Shaping a minibinder against ribosomal protein eL20

The starting design is a helical minibinder of 75 residues, set against the large ribosomal subunit protein eL20 from unclassified Euryarchaeota.

Target: MKAYRLEGRFRMGRDWQAFSKELAATDEPSAREKLLSVIGSQHGVARKYIEIAKAVEVPSAEVRDHAVKYAVEAKR

Starting design: SEMEEKILREALKKIKKMSKKELRKYIRELNSAINIDLEIIKRNPGMSKKDRKMLMSQVFLLFDKVLIAEVRLAQ

Computed backbone of the complex, before any changes:
């Protein structure tokens, strides 16, 4: 598990809203898919209204989200 | 936020006491709650920007709980 910080914007209704979210995932594509799955609808239509501008790996010492820090520091 | 951090720390305490069967049930309940919140947003396009942001913050908090529970389940 690695920590990723995803930044971008999503549209729900008529306005775009910025987001910054830390996630735990095995790789960057998995982190992107996890974010899209959480924000997107079950039908996948809302994914066209989600723009991920940045997805970067974050060293565990720099992770701010407690859940993500727990996930990347946990033993398997 | 500090409130969200406190909520997650309390959730972790509960999760550490759960059996694997209880964890699977909890994860299903959390995912159901996420879907309900997203459906509320989807079905209310006139919702204010403030209210939408608040519901999405709740969705992200629930998702963090799922993450903690899934890590614990894998142990």

All structures and outcomes here are computed predictions, untested by experiment.

The binder's third helix supplies most of the interface. Its Met56, Phe60 and Phe63 lie across the target's strands and the helix bearing Val38 and Ile39, while its Leu67, Ile68 and Val71 meet the target helix running from His66 to Ala71. Binder Asp64 forms a salt bridge with target Lys21. From the binder's first helix, Glu5 and Leu12 reach target His66 and Tyr70, and from the second, Ile41 rests on target Met12. Each variant is made from, and compared with, the best design so far, called the incumbent.

The R72A variant shows poorer predicted binding. Binder Arg72, on the third helix, only grazes target Tyr70, yet with alanine there the binder cannot be placed reliably. So faint a contact does not explain the loss, and the starting design stays.

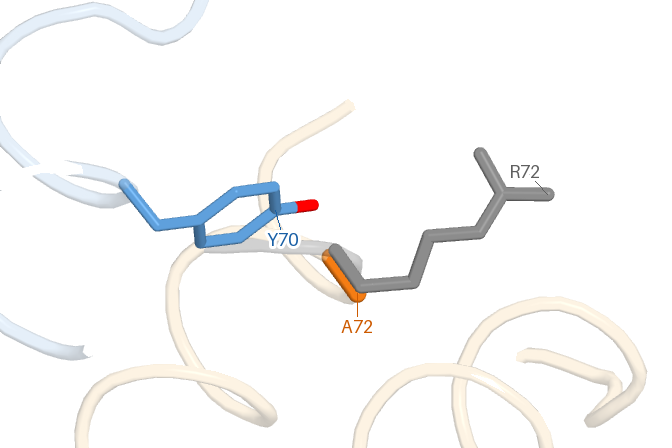
R72A beside target Tyr70, with the old side chain gray, the new one orange and the target's residues blue. Throughout, dashed lines are the polar contacts of just the one model drawn; the discussion ignores those that don't recur across predictions.

The Q75D variant's predicted affinity for the target is about maintained. The binder's last residue brushes target Tyr70, Ala74 and Lys75 as glutamine, and Tyr70 and Lys75 as aspartate. The new charge forms no salt bridge with that lysine, and the mutation is not kept.

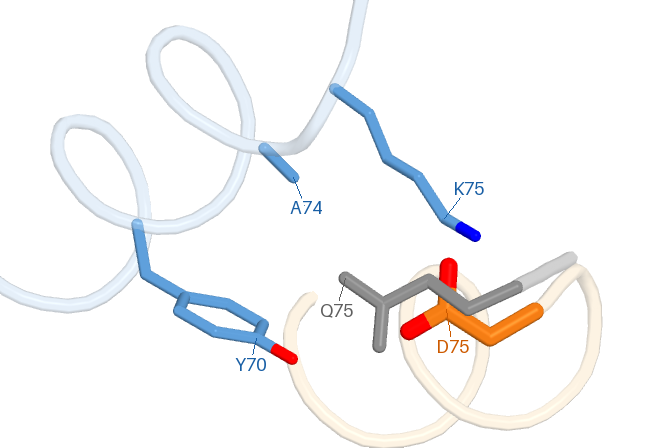
Q75D with target Tyr70, Ala74 and Lys75.

With the incumbent as the baseline, F63M greatly raises predicted affinity. Binder Phe63, in the middle of the third helix, presses against target Leu23, Lys34 and Val38, whereas methionine keeps only Val38. The contacts alone do not explain the gain, though a slimmer, flexible side chain may let the helix seat more comfortably than a rigid ring does. This variant becomes the incumbent.

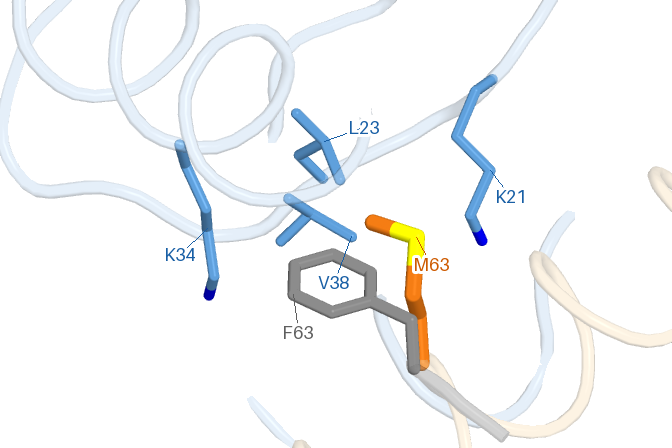
F63M among target Lys21, Leu23, Lys34 and Val38.

Judged against the incumbent, the L12Q variant's modelled hold on the target is far looser. Binder Leu12 lies against target Tyr70. With glutamine the binder shifts, and the new residue hydrogen bonds to target Ser41 and, through a backbone contact, Gln42. Binder Met56 and Phe60 meanwhile leave target Met12 and Ile39, respectively. The polar bonds apparently cannot repay the lost nonpolar packing.

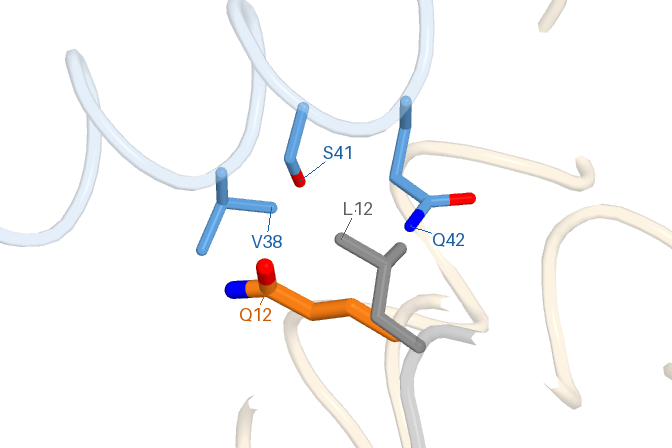
L12Q with target Val38, Ser41 and Gln42, the old binder laid onto the new pose.

Benchmarked against the incumbent, the F60Y variant ranks lower for predicted binding. In the incumbent, binder Phe60 sits among target Phe19, Lys21 and Ile39, but tyrosine retains only Lys21. Binder Arg52 and Met56 also lose their packing against target Met12, although binder Lys42 gains a contact with target His43. The added hydroxyl probably fits badly in this largely nonpolar site.

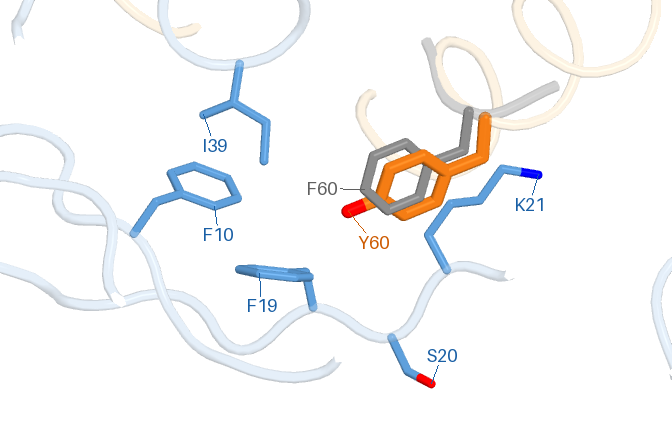
F60Y among target Phe10, Phe19, Lys21 and Ile39.

The next mutation is L67V, and the result is predicted to be a far looser binder than the incumbent. Binder Leu67 nestles among target Ala24, Ala67, Val68 and Ala71, while the valine variant has no dependable placement. Valine is shorter and less suited to a helix, so it probably cannot fill this pocket.

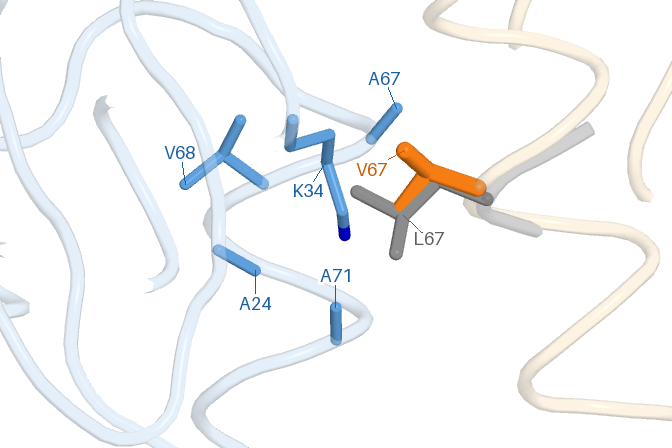
L67V among target Ala24, Ala67, Val68 and Ala71.

The I68Y variant shows much poorer computed binding. Both isoleucine and tyrosine contact target Ala67 and Tyr70, but with tyrosine the binder moves and its Met56 parts from target Met12. The larger ring seems to keep its local partners at the cost of packing farther along the helix.

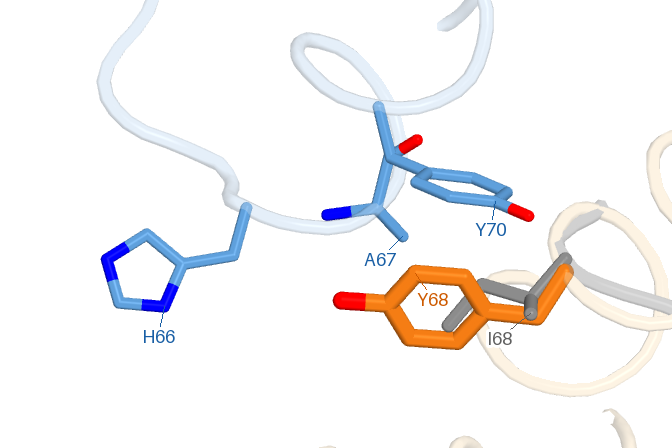
I68Y beside target His66, Ala67 and Tyr70.

The F60S variant's predicted affinity decreases sharply. The binder gives up the ring that lies against target Phe19, Lys21 and Ile39, and no convincing bound arrangement emerges. Small, polar serine would leave that space empty, which suggests that the site needs nonpolar bulk.

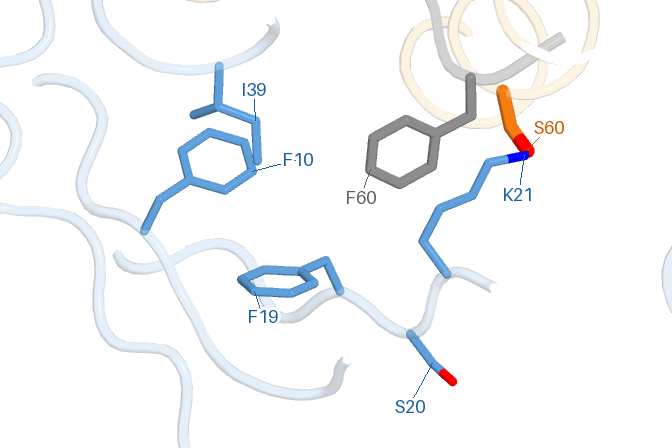
F60S with target Phe10, Phe19, Lys21 and Ile39.

Relative to the incumbent, V71I greatly lowers expected affinity. Binder Val71, late in the third helix, fits against target Tyr70 and Ala71; with isoleucine, the binder's position becomes uncertain. The mutation adds only a methylene group, so the likely inference is that this spot has no room to spare.

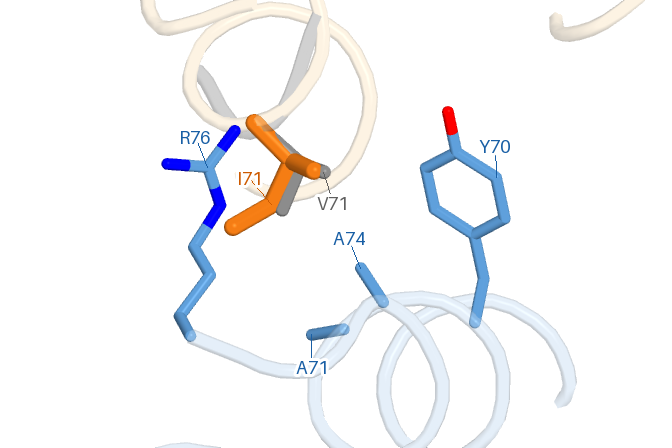
V71I with target Tyr70, Ala71, Ala74 and Arg76.

Set against the incumbent, the L67F variant's predicted hold is far looser. Leucine's fit among target Ala24, Ala67, Val68 and Ala71 gives way to a complex that cannot be modelled with confidence. Taken with L67V, this suggests a pocket selective for size and shape, where valine is too short and phenylalanine too broad.

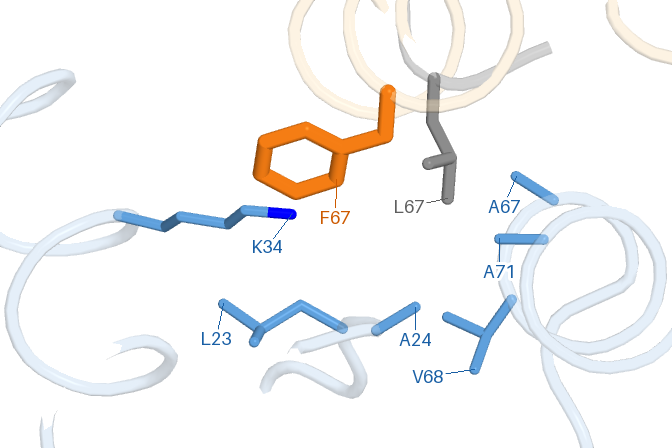
L67F among target Leu23, Ala24, Ala67, Val68 and Ala71.

Compared with the incumbent, the L12P variant ranks far lower for modelled binding. It removes the leucine that meets target Tyr70, and the binder finds no settled position. Proline lacks a backbone amide hydrogen and probably disrupts the first helix. Since glutamine also fares badly here, leucine's nonpolar contact likely matters as well.

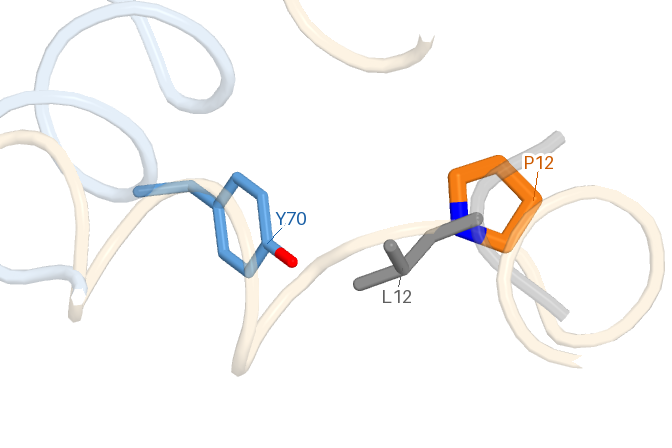
L12P near target Tyr70, the variant laid onto the earlier design's pose.

With F60D, the result is expected to be a much looser binder than the incumbent. No trustworthy placement replaces the ring's contacts with target Phe19, Lys21 and Ile39. Aspartate could in principle pair with the lysine, but burying a charge beside nonpolar residues is costly. Tyrosine, serine and aspartate all add polarity, and the one that keeps a ring suffers least.

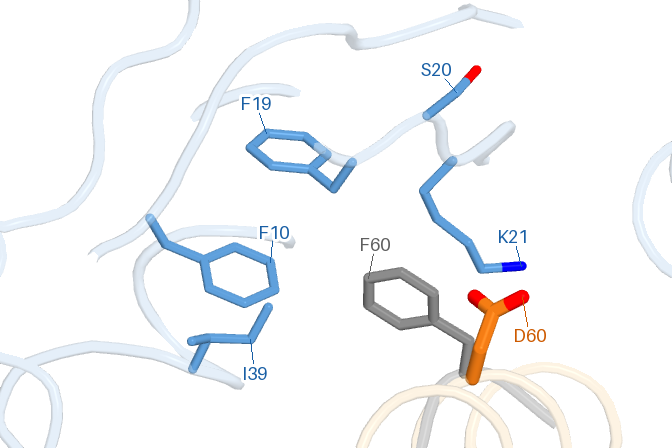
F60D with target Phe19, Lys21 and Ile39, the variant laid onto the earlier design's pose.

The E5N variant shows better predicted binding. Binder Glu5 reaches target His66 in the starting design but has no stable partner in the incumbent. Asparagine rests against His66 and hydrogen bonds to the backbone of target Arg64 and His66. Its amide can donate hydrogen bonds, as glutamate's carboxylate cannot, which plausibly explains the gain. E5N joins F63M in the incumbent.

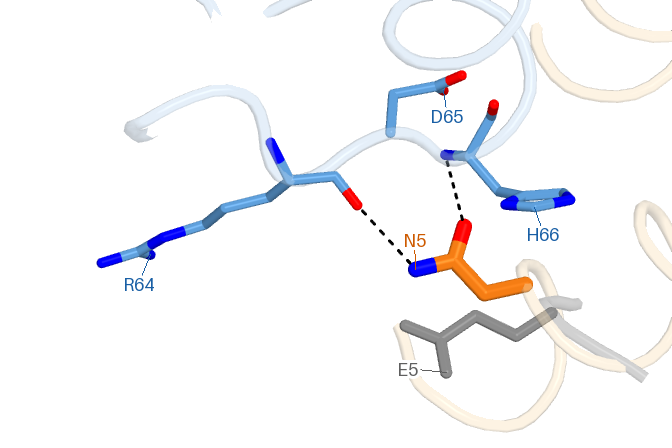
E5N beside target Arg64, Asp65 and His66.

The K42R variant's computed affinity increases. Binder Lys42, on the second helix, skims target His43, and arginine lightly touches Gln42 and Gly44 too. The clearer changes are nearby: binder Leu38 now packs against target His43 and Gly44, and binder Glu39 makes a backbone-to-backbone hydrogen bond with His43. Arginine may help indirectly, by settling its helix against this target loop. K42R is carried forward.

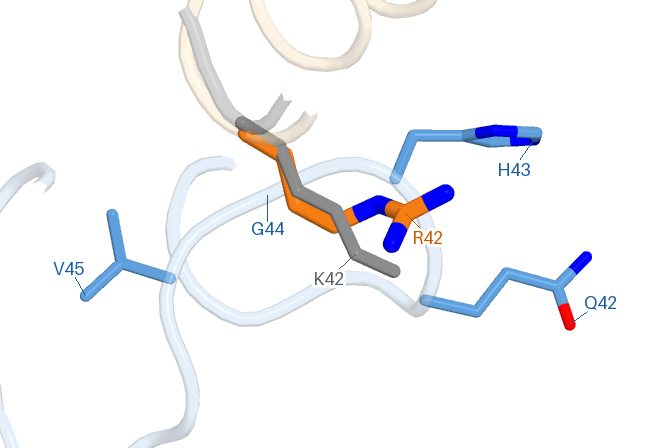
K42R with target Gln42, His43, Gly44 and Val45.

With this incumbent as the reference, P45Q keeps predicted affinity near baseline. Binder Pro45 sits in a loop, in glancing contact with target Gly13 and Arg14, and glutamine just reaches Gly13. Neither side chain appears to contribute much, and proline stays.

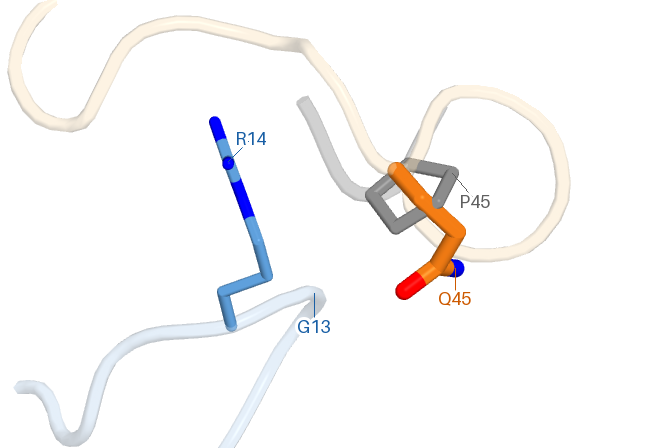
P45Q near target Gly13 and Arg14.

Judged against the incumbent, the D64W variant's modelled hold is far looser. Binder Asp64 pairs with target Lys21 and touches target Ala67, despite the like charge of target Asp65 close by. Tryptophan leaves the binding mode unresolved. It removes the salt bridge and adds considerable bulk, and either change could be responsible.

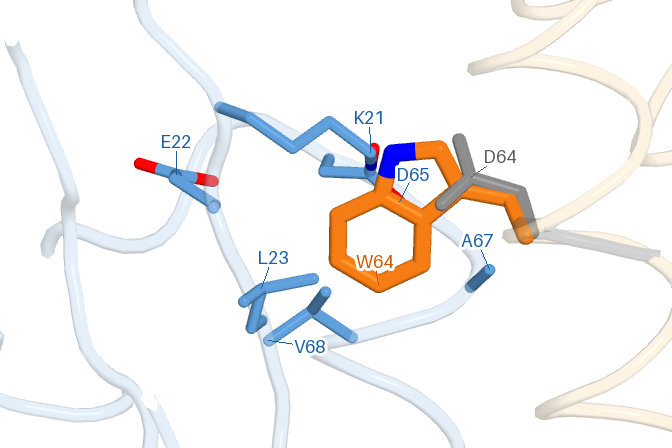
D64W with target Lys21, Asp65 and Ala67, the variant laid onto the earlier design's pose.

Benchmarked against the incumbent, the N5R variant ranks lower for predicted binding. Arginine still touches and hydrogen bonds to target His66, but asparagine's bonds to the target backbone are gone. Binder Leu8 and Arg9 also lose His66, and binder Leu38 loses target His43. Arginine is a good donor, so asparagine's advantage over both it and glutamate may lie partly in its shorter reach.

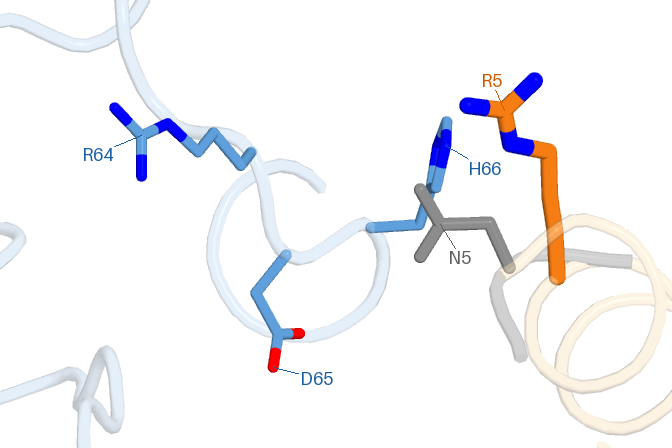
N5R beside target Arg64, Asp65 and His66.

The best design overall carries E5N/K42R/F63M and is predicted to bind far better than the start, with a confidently modelled interface.

Final design: SEMENKILREALKKIKKMSKKELRKYIRELNSAINIDLEIIRRNPGMSKKDRKMLMSQVFLLMDKVLIAEVRLAQ

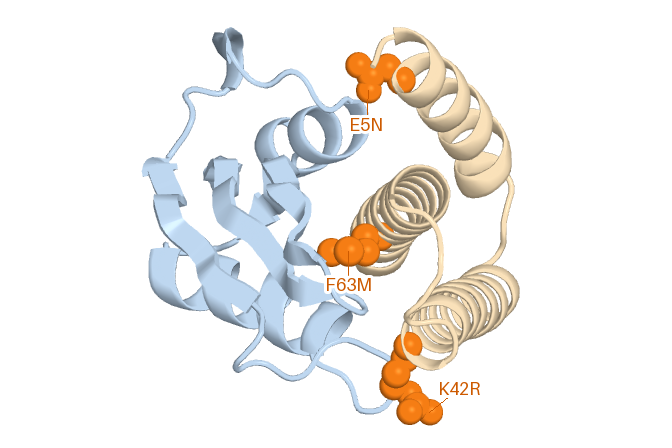
The whole final complex, with the target pale blue, the binder pale orange and the side chains of E5N/K42R/F63M as orange spheres.

Against this target, the predictions favor a closely fitted nonpolar face on the binder's third helix. That means phenylalanine at 60 against target Phe19, Lys21 and Ile39, flexible methionine at 63 against target Val38, and leucine at 67 in the alanine-rich pocket. Binder Ile68 and Val71, joined by Leu12 from the first helix, provide aliphatic packing around target Tyr70.

Among the binder's polar positions, they favor aspartate at 64 opposite target Lys21, a short amide at 5 for the target backbone near His66, and arginine at 42 beside the target's His43 loop. Binder Arg72 is worth retaining despite its faint contact, while positions 45 and 75 tolerate the mutations tried. The predictions argue against polarity at binder position 60, extra bulk at 64, 68 or 71, a smaller or larger side chain at 67, a long charged one at 5, and glutamine or proline at 12.